The target was a KH domain-containing protein from an unclassified Spiroplasma: MMNYINTVKILISPIVKDINNIQIRMLNENDNELEILIMTSDSDLARLIGKKGLIIDSICRLVNVKASREQKRIKVSLEAFNE

The starting binder was a nanobody, numbered here sequentially along its chain: DVQLVESGGGLVQAGGSLRVSCAASGRTSDIATMGWFRQAPGKEREFVAAIRWSNGRTYYADSVKGRFTISRDSAKNTVYLQMNSLKPEDTAVYYCAALNFATSYGFFTPDTMQYWGQGTQVTVSS

Co-folded model of the target and the binder:
Amino acid sequence: MMNYINTVKILISPIVKDINNIQIRMLNENDNELEILIMTSDSDLARLIGKKGLIIDSICRLVNVKASREQKRIKVSLEAFNE
Amino acid sequence: DVQLVESGGGLVQAGGSLRVSCAASGRTSDIATMGWFRQAPGKEREFVAAIRWSNGRTYYADSVKGRFTISRDSAKNTVYLQMNSLKPEDTAVYYCAALNFATSYGFFTPDTMQYWGQGTQVTVSS
């Protein structure tokens, strides 16, 4: 369901500098679990993680509030475009 | 809400071997990566090894590659670091660390880790 991808995009938009160069994809989906991949530049990936992982932790918690209402759990992977 | 407890540190002679473990407890269901850092006296904490929970893929710092092996017991939420051919330069406090998301190897840094253990001392005598 594209709803979760849009939710993630909304949550990360104020954090990243280059929202137009970010790709968000669903990697896996089964009955109760969705895996979402966020691909960014190195600098935006660092911003999304944040110190002690606090930024990405907050993003994951907020997305999972929505997901739990639909009996789903979201897992997130963060990757840089060029590694 | 995630607790990491290291064990197995100690004193070993150069050329010897030692195995350290890290057990996770608490909200462990979403642990995506666990690994090890170390800090020698007067130095910055540095990456040693990590293992991705979903597929068992491992990553190593160049200084330990070929000598150290990270492994996991997913049923016990535990990672192990087997350290062979130990050198005095390996003397450090070894810290367990964890993330609840998967990411590129270059982002396993002390600044990005979410959870830390208390550390276990490894001392290699010459």

The site combined target helices, carrying Asp42, Leu45, Ile49, Ile56 and Asp57, with a strand running through Lys75 to Glu79. The binder's CDR3 paired with that strand and laid side chains against the helices. Every structure and outcome here was computed, and none was checked by experiment.

## Step 1: A102S+F107Y+F108Y

In CDR3, Ala102 paired with the backbone of target Val76 and Leu78, Phe107 rested on target Asp42, Leu45, Ala46 and Ile49, and Phe108 had no steady contact. For this variant, binding probably improved, and it became the parent sequence. Ser102 kept the pairing and Tyr108 stayed uninvolved. Tyr107 retained the hydrophobic packing while hydrogen bonding to Asp42, so its hydroxyl plausibly contributed.

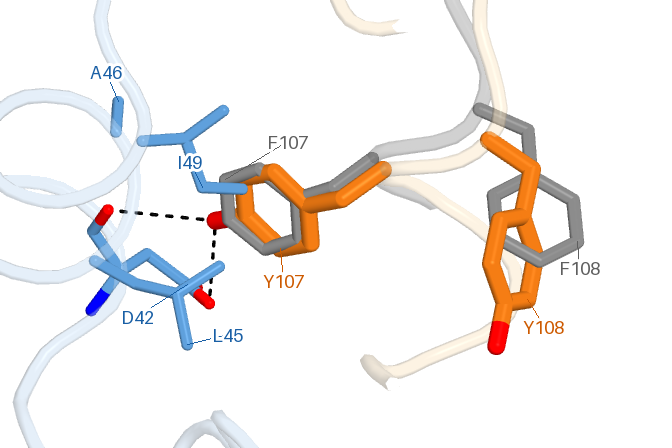
F107Y and F108Y with target Asp42, Leu45, Ala46 and Ile49, showing old side chains in gray, new ones in orange and target residues in blue. Throughout, dashed lines are the polar contacts of just the one model drawn; the discussion ignores those that don't recur across predictions.

## Step 2: D30R+A32V

In CDR1, Asp30 formed a salt bridge with target Arg73, and Ala32 grazed target Lys75. The model indicated impaired binding, and the parent sequence stayed. Val32 packed on Lys75, but Arg30 gave up the bridge and approached the target's positive Arg61. Repulsion in this arrangement may have been costly.

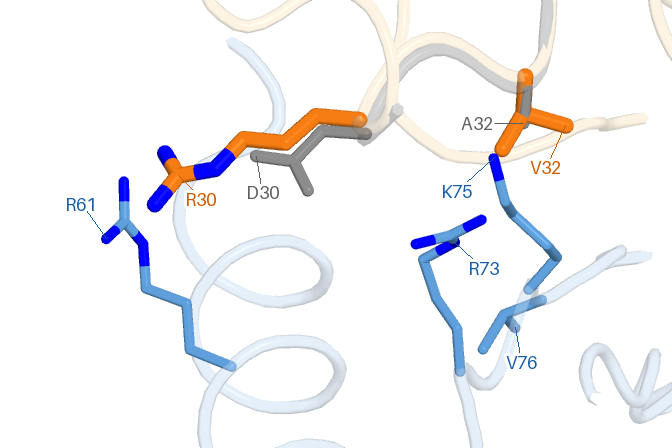
D30R and A32V near target Arg61, Arg73 and Lys75.

## Step 3: R52Y+F101L

Arg52 in CDR2 bridged to target Glu35, while Phe101 in CDR3 lay against target Ile49, Ile56 and Leu78. The predicted outcome was a large loss, and both changes were dropped. No reliable pose emerged. Tyrosine lacks arginine's charge and leucine offers less surface than phenylalanine, so either could have been responsible.

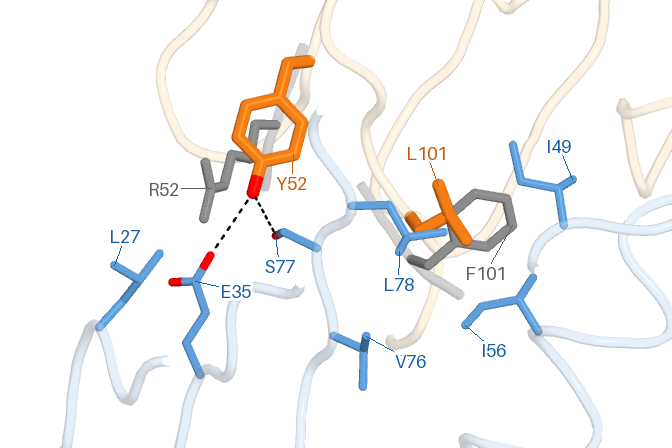
R52Y and F101L with target Glu35, Ile49, Ile56 and Leu78.

## Step 4: T103V+Y107N+T109S

Binder Thr103 packed on target Leu78 and hydrogen bonded to its backbone, Tyr107 covered the helix around target Leu45, and Thr109 had no lasting partner. Binding probably deteriorated sharply, so the parent sequence stood. The variant could not be placed with confidence. One likely cost was trading an aromatic ring for small, polar asparagine over a hydrophobic patch.

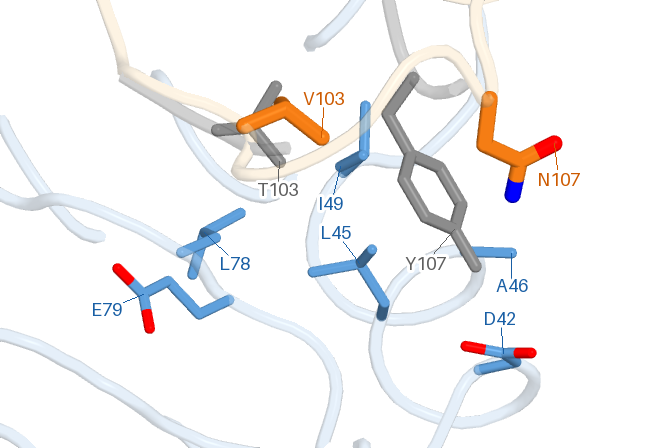
T103V and Y107N near target Asp42, Leu45, Ile49 and Leu78.

## Step 5: Y107K+T112D

Binder Tyr107 and Thr112 both leaned on target Ile49, with Tyr107 also bonding to target Asp42. The model gave severely impaired binding, and neither change was kept. The pose was uncertain. Although lysine could in principle pair with Asp42, burying charged groups beside Ile49 would presumably be expensive.

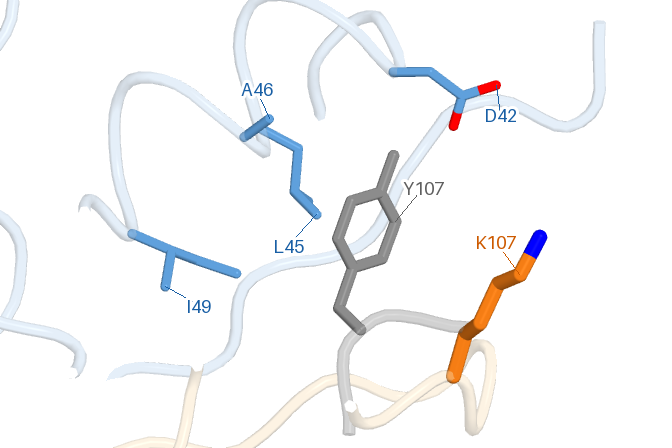
Y107K, laid onto the parent sequence's pose, with target Asp42, Leu45, Ala46 and Ile49.

## Step 6: S54K+Y59Q+F101I

In CDR2, Ser54 hydrogen bonded to target Glu35 and Tyr59 brushed target Glu79, while CDR3's Phe101 packed around target Ile56. The computed result was a heavy loss, and the variant was discarded. It had no dependable pose. Phe101 had again become aliphatic, hinting that its ring mattered, though the CDR2 changes could also have hurt.

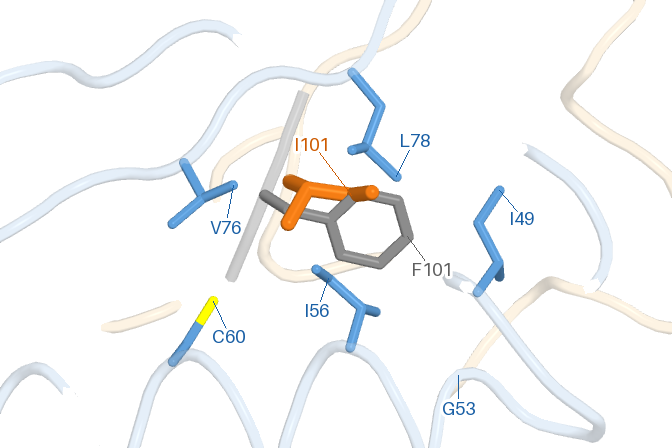
F101I among target Ile49, Ile56 and Leu78.

## Step 7: Y59N+Y107R

Binder Tyr59 had only slight contact with target Glu79, whereas Tyr107 both bonded to target Asp42 and packed nearby. Binding probably weakened, leaving the parent sequence in place. Asn59 found no steady partner. Arg107 formed a salt bridge with Asp42 and still touched target Leu45 and Ile49, but left Ala46, and binder Ser104 lost its backbone pairing with target Leu78. The bridge apparently could not offset the poorer fit.

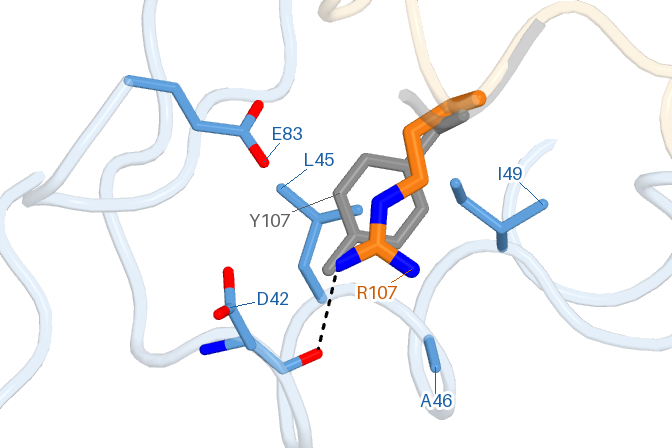
Y107R beside target Asp42, Leu45, Ala46 and Ile49.

## Step 8: A32Y+S54R+N100R

Binder Ala32 barely reached target Lys75, while Ser54 and Asn100 hydrogen bonded to target Glu35 and Asp57, respectively. The model pointed to greatly impaired binding, and the changes were set aside. No trustworthy pose resulted. Arginine suited those acidic partners in charge, but all the replacements were larger and may have crowded the interface.

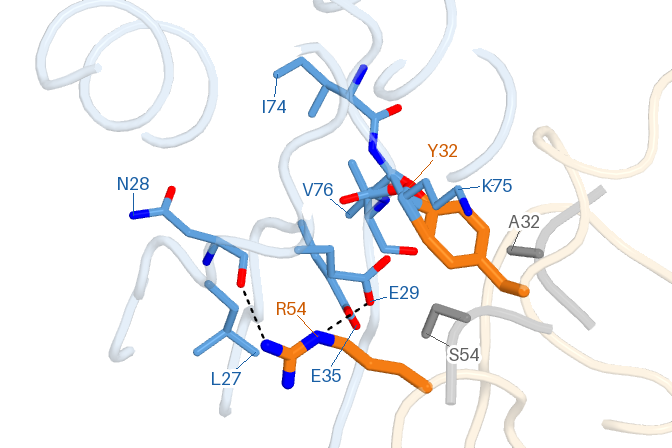
A32Y and S54R near target Asn28, Glu35 and Lys75.

## Step 9: A32P+S102G+D111R

Binder Ala32 sat near target Lys75, Ser102 paired with the target strand, and Asp111 made a backbone hydrogen bond with target Lys52. The predicted effect was a steep loss, so nothing carried forward. The placement was unresolved. Proline might have distorted CDR1, glycine loosened the strand pairing, or arginine repelled Lys52.

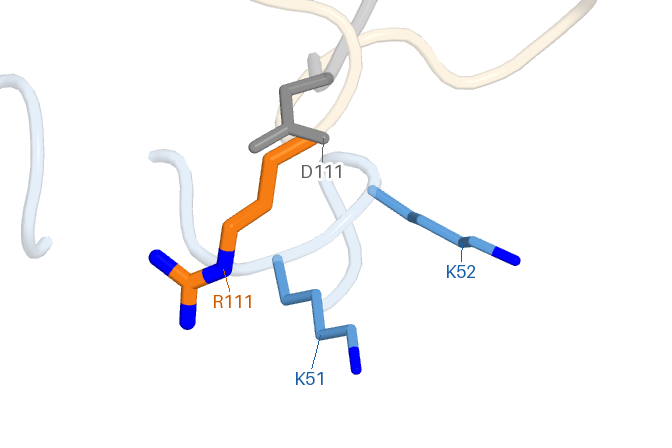
D111R beside target Lys51 and Lys52.

## Step 10: A32V+S102A+T103V

Binder Ala32 skimmed target Lys75, Ser102 paired with target Val76 and Leu78, and Thr103 bonded to Leu78's backbone. Binding probably persisted about unchanged, and the parent sequence was retained. Ala102 preserved the pairing, which required no hydroxyl. Val32 packed on Lys75 and Val103 on Leu78, perhaps compensating for hydrogen bonds lost at binder positions 31, 54, 103 and 104.

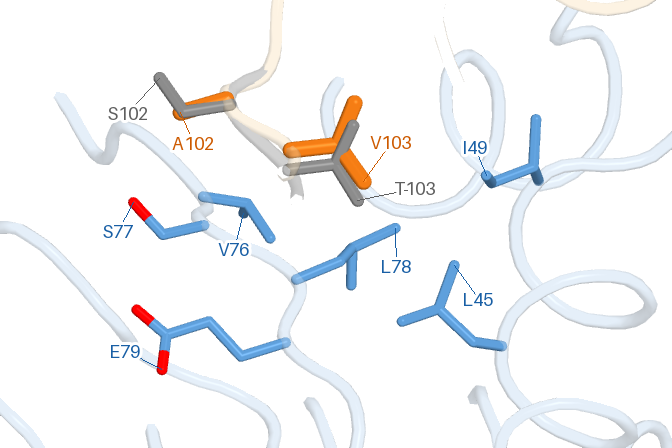
S102A and T103V along target Val76, Ser77 and Leu78.

## Step 11: S102T+T103V+T112G

Binder Ser102 and Thr103 ran along the target strand at Ser77 and Leu78, and Thr112 touched target Ile49. The model suggested much poorer binding, and the variant was dropped. Its pose remained in doubt. Since Val103 had just been tolerated, suspicion fell on threonine's extra branch at 102 or the missing side chain at 112.

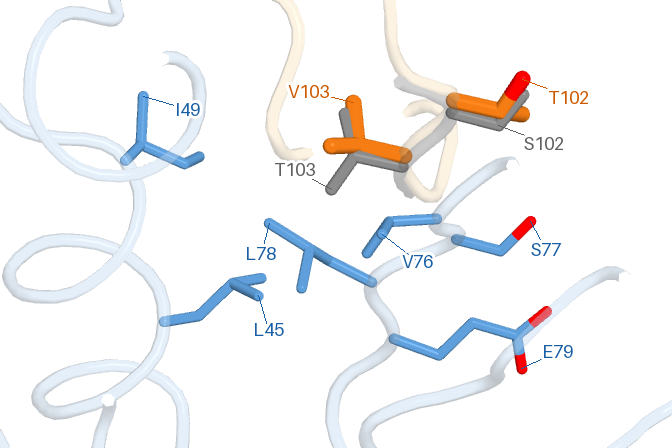
S102T and T103V with target Val76, Ser77 and Leu78.

## Step 12: D30E+T103I+S104L

Binder Asp30 bridged to target Arg73, Thr103 and Ser104 both bonded to target Leu78's backbone, and Ser104 also bonded to target Glu79. The computed outcome was a loss, and the parent sequence held. No convincing pose was found. Glutamate preserved the charge, so added bulk along the strand seemed the likelier problem.

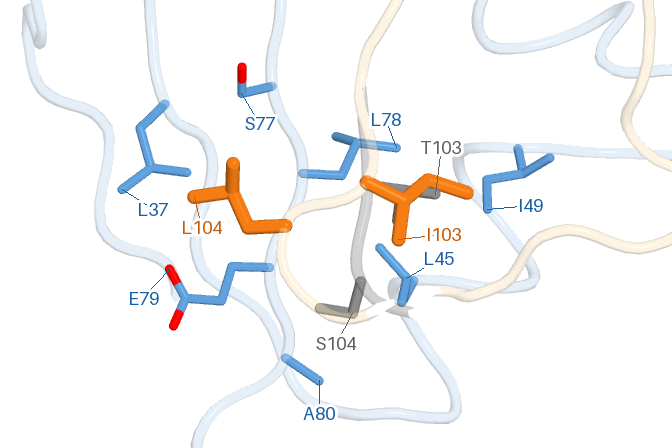
T103I and S104L beside target Leu78, Glu79 and Ala80.

## Step 13: S29G+T112I+Q114N

CDR1's Ser29 touched target Arg73 and bonded through its backbone to target Lys75. In CDR3, Thr112 lay on target Ile49, and Gln114 bonded to target Gly53's backbone. Binding probably improved, making this the parent sequence. Gly29 kept the backbone bond, Ile112 packed on target Lys52 and Gly53, and Asn114 hydrogen bonded to target Asp57. Together they may have fitted the loop and adjoining helix more closely.

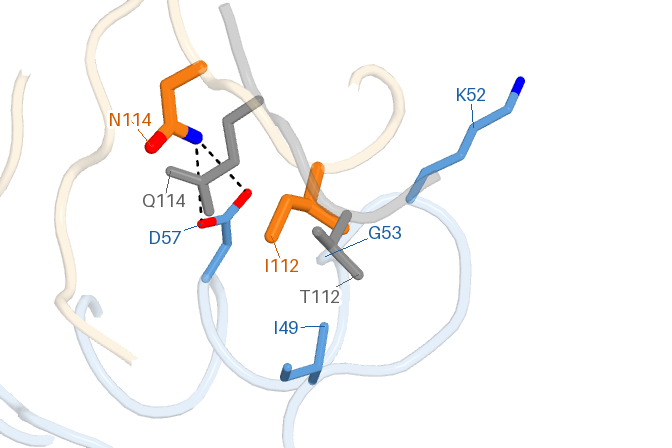
T112I and Q114N with target Ile49, Lys52, Gly53 and Asp57.

## Step 14: T103V+Y105P

Binder Thr103 hydrogen bonded to target Leu78's backbone, and Tyr105 had no steady contact. The model reported improved binding, and both changes carried forward. Val103 packed on Leu78 instead, while Pro105 stayed off the target. Proline may have stiffened CDR3, but the contacts did not clearly explain the gain, and earlier Val103 variants had not gained.

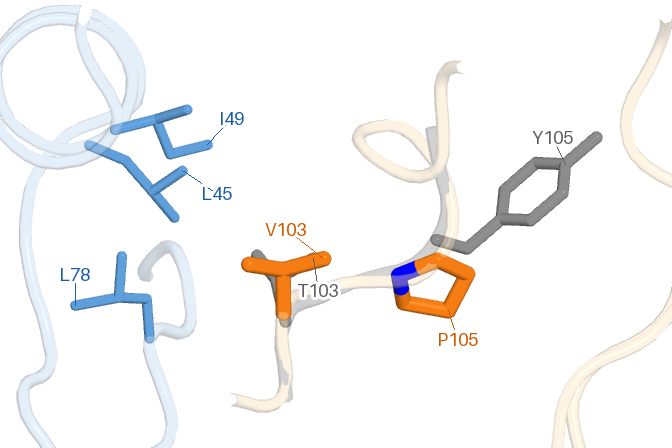
T103V and Y105P near target Leu45, Ile49 and Leu78.

## Step 15: F101R+I112N+N114L

Binder Phe101 packed on target Ile56, Ile112 lay on target Gly53, and Asn114 bonded to target Asp57. The predicted result was a major loss, and the parent sequence remained. The model settled on no pose. The changes put polar groups where packing had been and removed Asp57's hydrogen-bond partner, plausibly mismatching each spot.

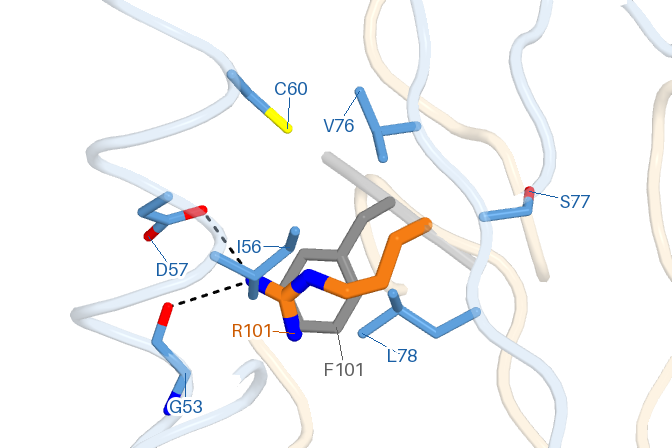
F101R among target Ile56, Asp57, Cys60 and Leu78.

## Step 16: D30R+N55D+L99A

Binder Asp30 still bridged to target Arg73, while CDR2's Asn55 and CDR3's Leu99 had no steady contacts. Binding probably improved, and the variant became the parent sequence. Arg30 only grazed target Arg73 and Lys75, Asp55 brushed target Asn28, and Ala99 stayed clear. Elsewhere, binder Arg57 gained a salt bridge with target Glu79, Val103 reached target Ile49, and Asp111 packed on target Lys52, suggesting an indirect benefit from resettled loops. Despite step 2, Asp30's bridge appeared dispensable.

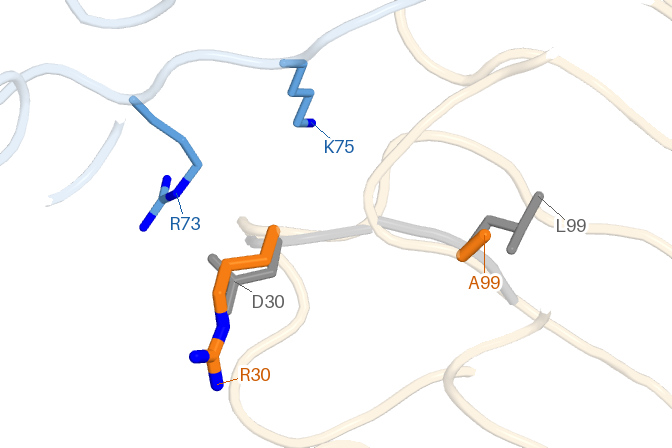
D30R and L99A with target Arg73 and Lys75.

## The design and its target

The best design combined the changes from steps 1, 13, 14 and 16: DVQLVESGGGLVQAGGSLRVSCAASGRTGRIATMGWFRQAPGKEREFVAAIRWSDGRTYYADSVKGRFTISRDSAKNTVYLQMNSLKPEDTAVYYCAAANFSVSPGYYTPDIMNYWGQGTQVTVSS

Its modelled interface was confident, and its predicted binding was far better than that of the start.

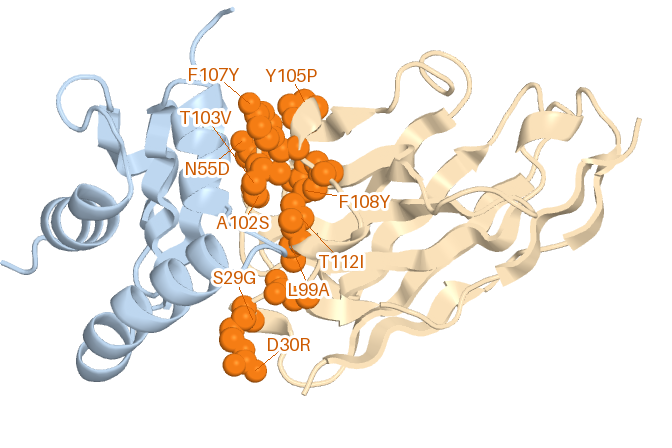
The whole final complex, with the target pale blue, the binder pale orange and side chains that differ from the start as orange spheres.

The predictions favored a CDR3 paired by its backbone with target Val76 and Leu78, using small residues at binder positions 102 (serine or alanine) and 104 (serine), with valine or threonine between them. They favored aromatic rings against the helices: Phe101 on target Ile56, and Tyr107 on target Leu45 and Ile49, with its hydroxyl reaching Asp42.

Around that core, they favored binder Ile112 against target Gly53, Asn114 bonding to target Asp57, Ser54 bonding to target Asn28 and Glu35, Arg52 and Arg57 facing target Glu79, and CDR1's backbone held against target Lys75.

Because changes always came in groups, individual effects remained inferences. Still, the predictions argued against giving up either aromatic ring, adding bulk along the paired strand, or sacrificing hydrophobic packing for a complementary charge.